# Fitting a minibinder to a polyketide cyclase

The surface this binder covers on a Caryophanon polyketide cyclase combines a leucine-rich helical stretch with neighboring strands and loops. It is largely hydrophobic, with several charged side chains among the nonpolar ones. The binder has 63 residues and three helices.

Target sequence: MKEATYEVMFTRSAYEVYDALRHIDSWAHLAPNYAFHTHIAQGVSHWTMNGILPSRPIQAEIRFVKEQRPTILAFTLNGLTEDFLAKGQVIITPTASGCSMFVQVRAEATGRSKLLLNPLIHTALPRVTKHLSDKLHHFIEQQ

Starting binder: SYEEILKYLKKLADETKDKEVKKAIKKSIKGFEKIKEDDEEKKELLISFVRFANFLIFFSDNN

Backbone model:
């Protein structure tokens, strides 16, 4: 399973950063290629991300699987249109001037599509991880 | 059709500016051409590939 990691530093407290991340409705529009999302249950949402051809979006379910405020927020992302799985966590550590956010995401295609999809997933994973983390950093710092 | 979708993907790979994305698409196309599944299975895999390729190209073009 391919892993991407990224770290950003905040001047906000760990509690502020955790609570902002957990409140997905406020930042969902920042997700890469975001179209919309819907809540399915507490901590479970379905997301749609566009491509060049809007008739061919990627759809996925995001589920929070560990919520240890303010330090750990972990999630799974299961493909709804493809056999695709990602697992990630955010570790938030207090610092003297705020906190740090360390993001770890692992992803792979599953089943028979593994050889076909994994080159794309492995190319996209570090880019998406960095891009969203940087956007969240700017968004949260300006609240 | 399968052949039309594959032709479209090869065109996308040629037109993509990002070298890393282009390389990833071309690598997947080579892997796909070696798959020995029946035509219906290959079509389903190719549709899934189109979704991810469309996402990655769109993301790379806008960032």
């Amino acid at each position: 399973m391919k892993e991407a990691t990224y770290e950003v530093m905040f001047t906000r407290s760990a509690y502020e950063v955790y609570d902002a991340l957990r409140h997905i409705d406020s930042w969902a529009h920042l997700a890469p290629n975001y179209a919309f999302h819907t809540h399915i249950a507490q901590g479970v949402s379905h997301w749609t991300m566009n491509g060049i051809l809007p008739s061919r979006p990627i759809q996925a379910e995001i589920r929070f699987v560990k919520e240890q405020r303010p330090t750990i927020l972990a999630f799974t992302l299961n493909g709804l249109t493809e056999d695709f799985l990602a697992k990630g966590q955010v570790i938030i550590t207090p610092t003297a001037s705020g906190c740090s956010m360390f993001v770890q995401v692992r992803a792979e295609a599953t089943g028979r599509s593994k050889l076909l999809l994994n080159p794309l997933i492995h190319t996209a994973l570090p880019r998406v991880t960095k891009h969203l983390s940087d956007k969240l950093h700017h968004f949260i710092e300006q609240q | 059709s399968y052949e039309e979708i594959l032709k479209y993907l090869k065109k996308l790979a040629d037109e993509t500016k990002d070298k890393e994305v282009k390389k990833a698409i071309k690598k997947s196309i080579k892997g796909f051409e070696k798959i020995k599944e029946d035509d219906e299975e290959k079509k389903e895999l190719l549709i899934s590939f189109v979704r991810f390729a469309n996402f990655l190209i769109f993301f790379s073009d806008n960032n």

Every structure and outcome here comes from a model's prediction, not from an experiment. Substitutions are always made in the binder, and each variant is compared with its parent, the best design so far.

## 1. Glu37→Gly, Arg51→Phe and Phe59→Leu

Glu37 grazes target Arg112, Arg51 lies against target Arg56 and pairs with Glu82, and Phe59 meets target Pro32, Arg127, Val128 and His131. Placed in the parent, these substitutions shift predicted binding favorably.

Phe51 now rests on target Met49, Asn50, Gly51 and Ile58, while Leu59 trades target Pro32 for Ala124. Burying the new ring may outweigh the lost salt bridge, though no substitution is tested alone. All three carry forward.

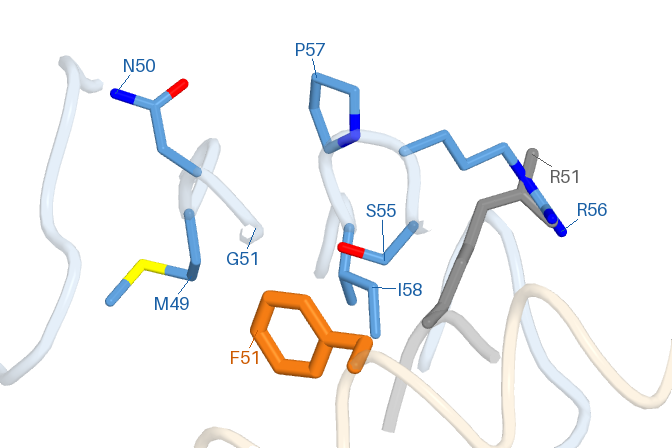
Arg51→Phe, with the old side chain gray, the new one orange, and target residues including Met49, Arg56 and Ile58 blue. Throughout, dashed lines are the polar contacts of just the one model drawn; some don't hold up in repeat predictions, and the text doesn't count them.

## 2. Ile5→Leu, Glu44→Asp and Ile47→Leu

Ile5 has no consistent target contact, Glu44 pairs with target Arg56, and Ile47 touches target Ser55 and Arg56. The predicted effect is strongly unfavorable.

Asp44 keeps the salt bridge and Leu47 reaches target Leu53, but binder Ser28 and Phe51 lose packing. Even conservative changes may unsettle the fit. The parent stays.

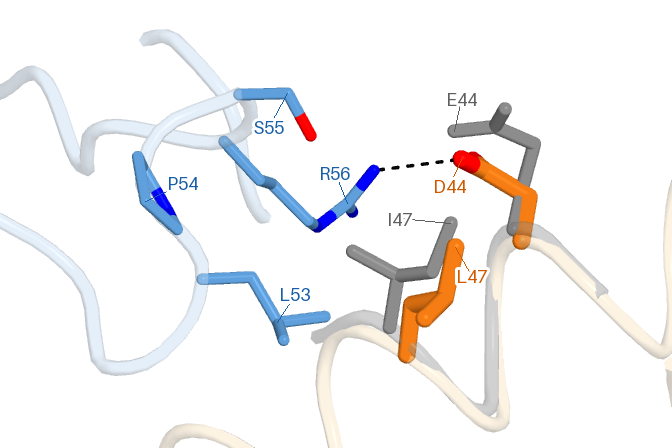
Ile47→Leu and Glu44→Asp near target Leu53, Ser55 and Arg56.

## 3. Ser28→Asp, Gly37→Ala and Ser60→Pro

Ser28 hydrogen-bonds to the backbone of target Leu116 and touches Leu120, while Gly37 and Ser60 skim target Arg112 and Arg127, respectively. Incorporating these substitutions is expected to reduce affinity sharply.

No reliable binding arrangement emerges. A charge among leucines, or a proline in a helix, could be responsible.

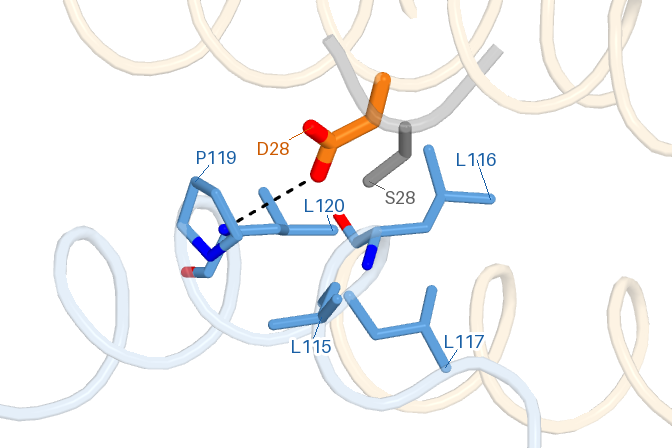
Ser28→Asp beside target Leu116, Pro119 and Leu120.

## 4. Glu20→Asn

Glu20 forms a salt bridge with target Arg127. Putting asparagine here shifts modelled binding unfavorably.

Asn20 only brushes target Thr123 and Arg127, suggesting that a neutral amide cannot replace the charge pair.

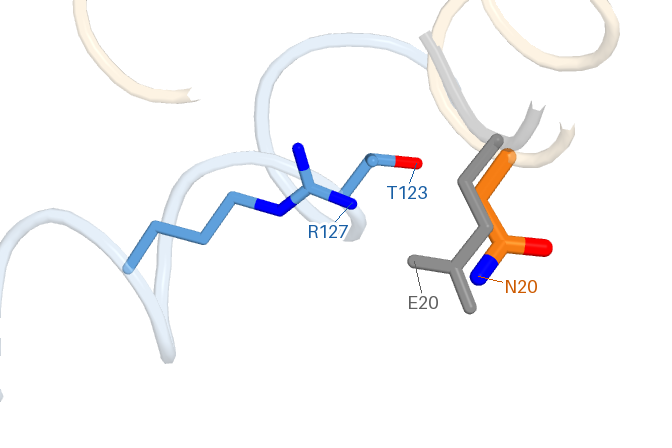
Glu20→Asn near target Thr123 and Arg127.

## 5. Asn54→Val

Asn54 sits against target Ile52. For valine, the prediction is strongly unfavorable.

Val54 keeps that contact, but binder Phe51 exchanges target Met49 and Asn50 for Ile52. The branched side chain may disturb the nearby ring.

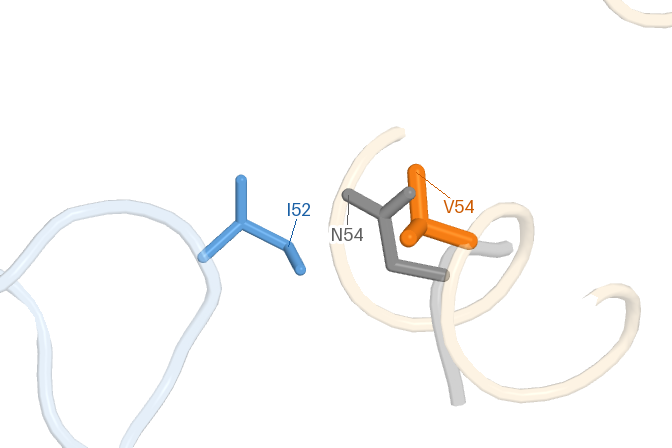
Asn54→Val beside target Ile52.

## 6. Ala24→Phe, Ser28→Tyr and Leu56→His

All three face the target's helical stretch: Ala24 at its Pro119 and Thr123, Ser28 at its Leu116 and Leu120, and Leu56 at its Leu120, Thr123 and Ala124. Incorporating the substitutions greatly reduces predicted affinity.

The binder can no longer be placed with confidence. Three rings may overcrowd this face, though their effects cannot be separated.

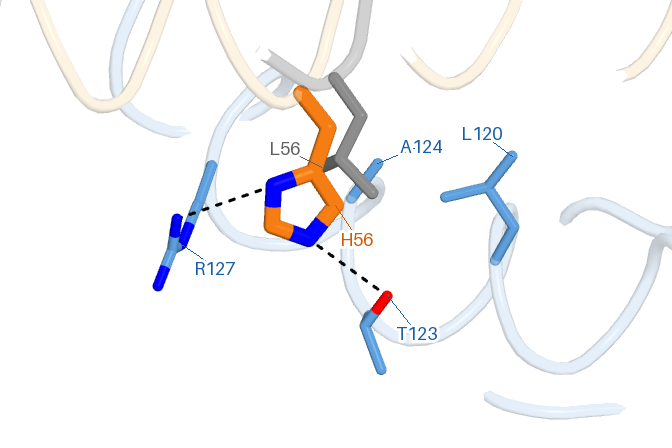
Leu56→His among target Leu120, Thr123, Ala124 and Arg127.

## 7. Leu45→Phe

Leu45 touches target Ser113. Placed in the parent, phenylalanine shifts computed binding favorably.

The ring spans target Arg112, Ser113 and Leu116, and binder Ile35 also reaches that leucine. Broader coverage of this patch probably helps. This variant becomes the parent.

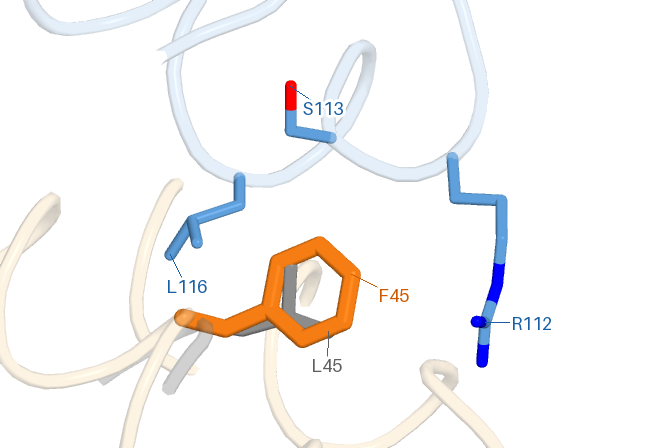
Leu45→Phe beside target Arg112, Ser113 and Leu116.

## 8. Val50→Ala

Val50 leans on target Ile52. The modelled effect of alanine is strongly unfavorable.

Ala50 scarcely reaches the isoleucine, so a lone methyl group seems too small to sustain the packing.

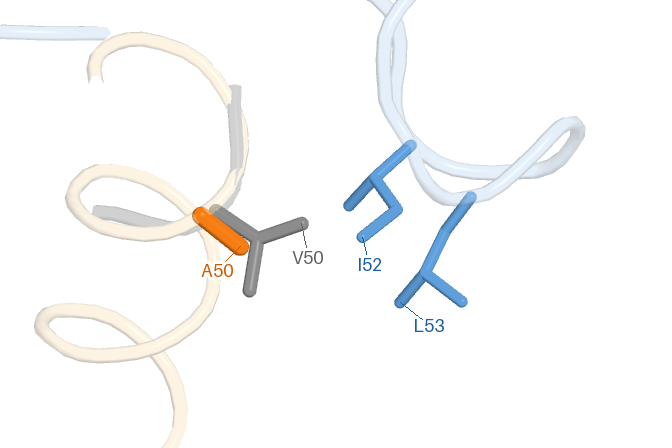
Val50→Ala near target Ile52 and Leu53.

## 9. Asp39→Glu, Ile47→His and Asn54→Arg

Asp39 lacks a regular target partner, Ile47 meets target Arg56, and Asn54 meets target Ile52. Incorporating this set is predicted to cut affinity substantially.

His47 stays against target Arg56, and Arg54 hydrogen-bonds to the backbone of target Ile52. However, binder Ser48 loses its hydrogen bond to target Arg56. Extra positive charge near that arginine may be costly. The parent is kept.

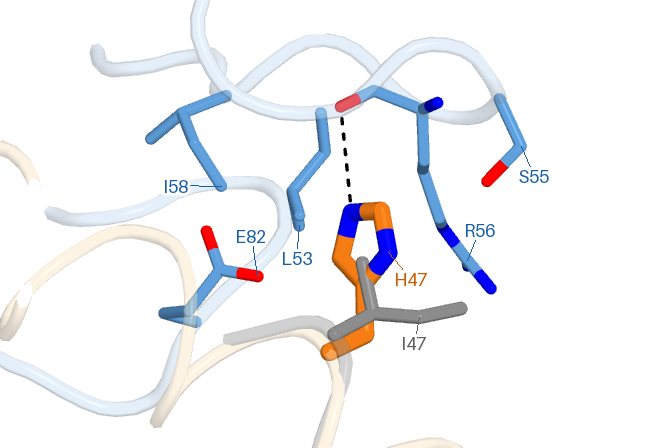
Ile47→His near target Leu53, Arg56 and Glu82.

## 10. Lys43→Val, Ile47→His and Asn54→Arg

Lys43 makes no lasting target contact, while Ile47 and Asn54 again start on target Arg56 and Ile52. In the parent, this combination shifts predicted binding very unfavorably.

His47 adds target Leu53, but binder Ala24 and Phe45 lose packing. The His47 and Arg54 pair, shared with variant 9, is the likely cause, although neither is isolated.

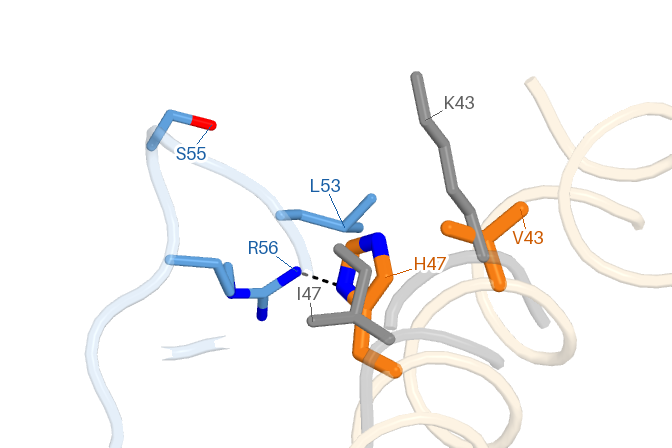
Ile47→His and Lys43→Val with target Leu53, Ser55 and Arg56.

## 11. Glu20→Lys

Glu20 still pairs with target Arg127. The computed effect of lysine is strongly unfavorable.

The binder's placement becomes uncertain. Asparagine only removes an attraction, whereas lysine probably adds repulsion, which would explain the larger penalty.

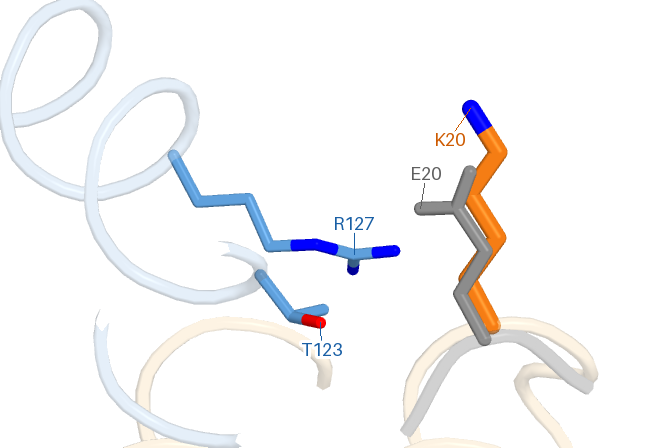
Glu20→Lys near target Thr123 and Arg127.

## 12. Phe49→Ile

Phe49 lies across target Leu116 and Leu120. Incorporating isoleucine is expected to boost affinity.

Ile49 keeps only target Leu116, and a few nearby contacts lapse, but binder Ile5, Tyr8 and Val50 all gain target Pro54. The smaller side chain may let the binder settle toward that loop. Ile49 carries forward.

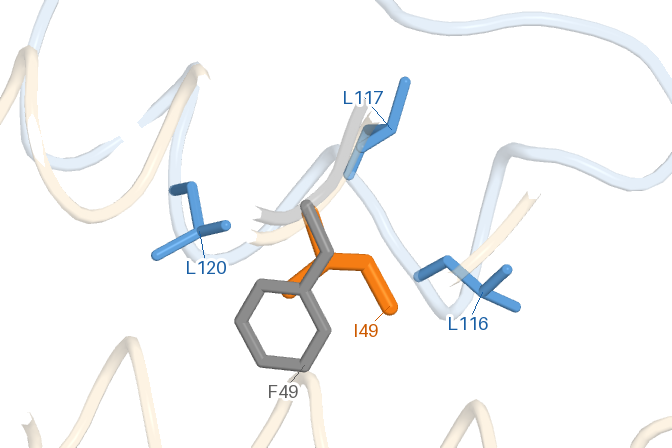
Phe49→Ile beside target Leu116, Leu117 and Leu120.

## 13. Phe52→Tyr

Phe52 nestles among target Ile58, Phe84, Leu117, Leu120 and Ile121. Placing tyrosine here shifts modelled binding very unfavorably.

Tyr52 loses target Ile58 and Phe84. This oily pocket probably offers its hydroxyl too little room or no replacement for water.

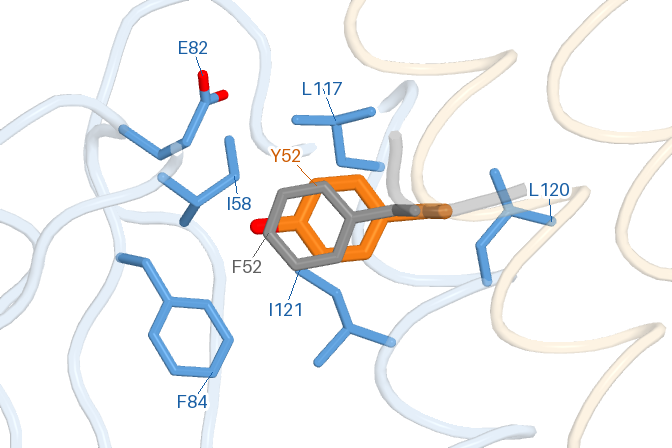
Phe52→Tyr among target Ile58, Phe84, Leu117, Leu120 and Ile121.

## 14. Glu44→Lys

Glu44 makes a salt bridge with target Arg56. The prediction for this charge reversal is essentially no effect.

Lys44 finds no stable target partner, suggesting that the bridge contributes little. The parent keeps glutamate.

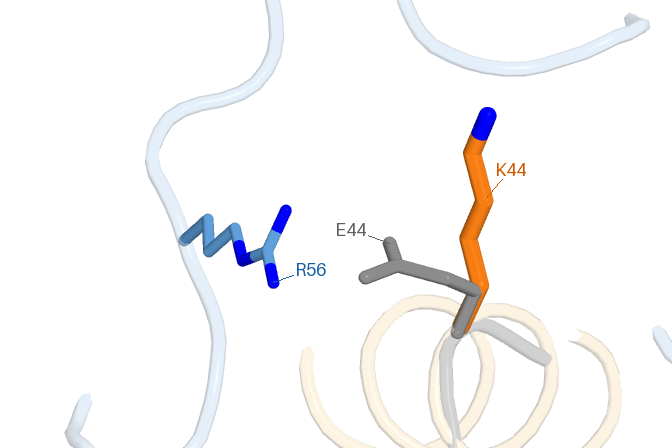
Glu44→Lys near target Arg56.

## 15. Ser48→Ala, Phe51→Asp and Leu56→Ile

Ser48 hydrogen-bonds to target Glu82, Phe51 covers target Met49 through Gly51 and Ile58, and Leu56 meets target Leu120, Thr123 and Ala124. Incorporating the trio sharply lowers predicted affinity.

Ala48 loses the hydrogen bond, Asp51 leaves target Met49 and Asn50 while bonding to the Ile52 backbone, and Ile56 keeps its neighbors. Lost aromatic packing is one plausible cause among several.

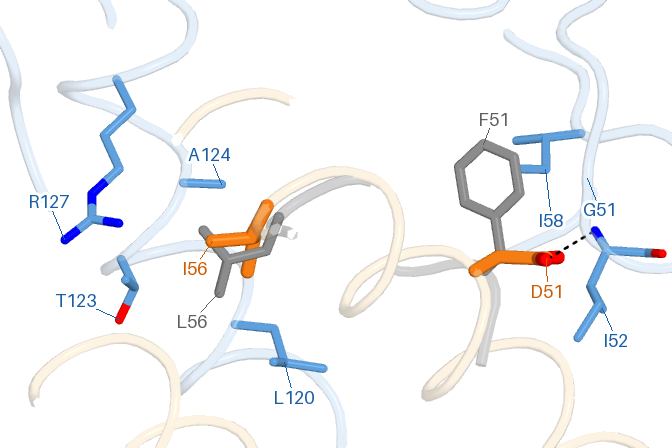
Phe51→Asp and Leu56→Ile with target Ile52, Ile58, Leu120 and Ala124.

## 16. Leu56→Met

Leu56 rests on target Leu120, Thr123 and Ala124. In the parent, methionine shifts computed binding very unfavorably.

Met56 touches the same residues, so its contacts do not explain the drop. Binder Tyr8 and Val50 lose target Pro54, hinting that side-chain shape here affects the wider fit.

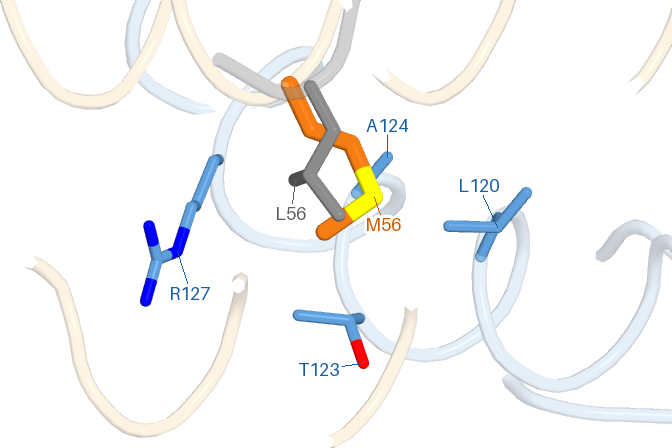
Leu56→Met beside target Leu120, Thr123 and Ala124.

## 17. Asn63→Gln

The terminal Asn63 grazes target His131. Incorporating glutamine is not expected to alter affinity appreciably.

Gln63 brushes target Arg127 instead, and both contacts are probably too slight to matter. Asparagine stays.

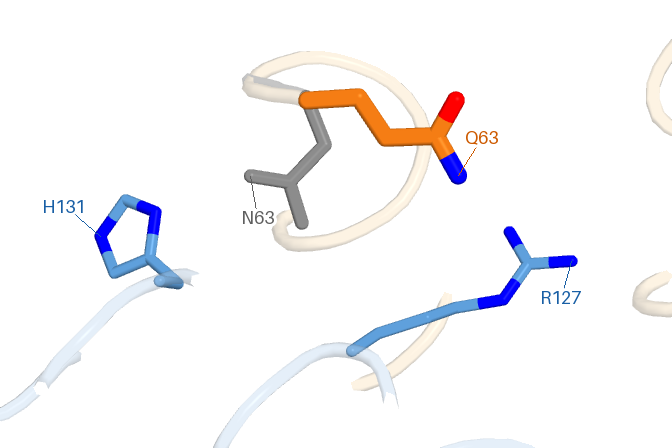
Asn63→Gln near target Arg127 and His131.

## 18. Tyr8→Phe

Tyr8 lies against target Pro54. Placed in the parent, phenylalanine leaves predicted binding about where it was.

Phe8 keeps the contact, suggesting that the hydroxyl is dispensable. The parent is unchanged.

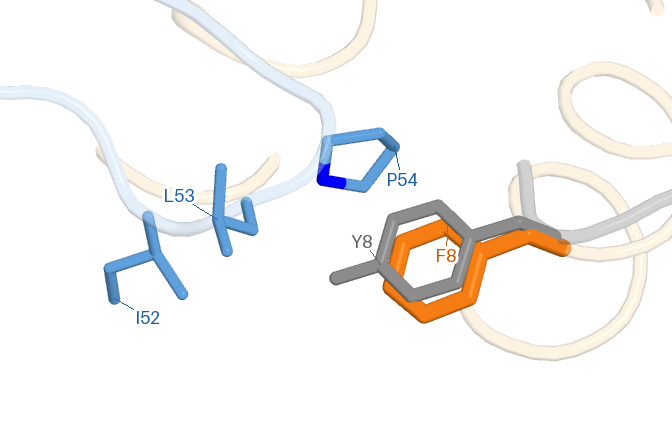
Tyr8→Phe beside target Ile52, Leu53 and Pro54.

## What this target wants

The best design is variant 12, carrying Glu37→Gly, Leu45→Phe, Phe49→Ile, Arg51→Phe and Phe59→Leu. Its predicted binding is far better than the starting binder's, and its interface is modelled with confidence.

Final binder: SYEEILKYLKKLADETKDKEVKKAIKKSIKGFEKIKGDDEEKKEFLISIVFFANFLIFLSDNN

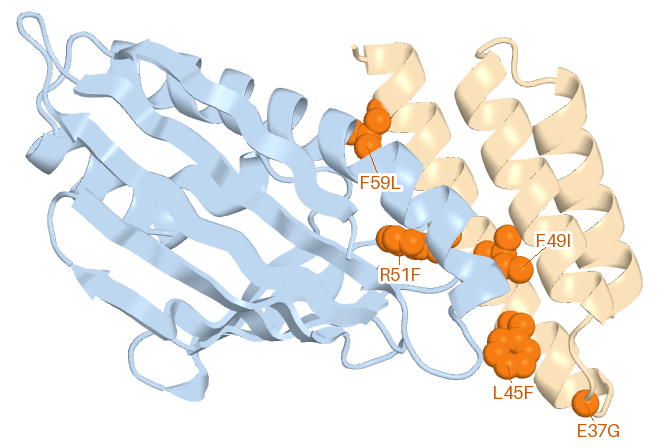
The final complex, with the target pale blue, the binder pale orange, and side chains that differ from the start as orange spheres.

The predictions favor a closely fitted hydrophobic face on the binder's third helix. Phe52 fills the pocket around target Phe84, Phe51 covers target Met49 and Ile58, and Phe55, Leu56 and Leu59 surround target Ala124. Preferred size depends on location: phenylalanine over leucine at binder position 45, isoleucine over phenylalanine at 49, and valine over alanine at 50.

Around this core, the predictions favor an acid at binder position 20, facing target Arg127, while positions 8, 44 and 63 tolerate the substitutions tried. Small residues at 24 and 28 look prudent, though that evidence comes from combined substitutions. The predicted choices to avoid in the binder are asparagine or lysine at 20, tyrosine at 52, valine at 54 and methionine at 56.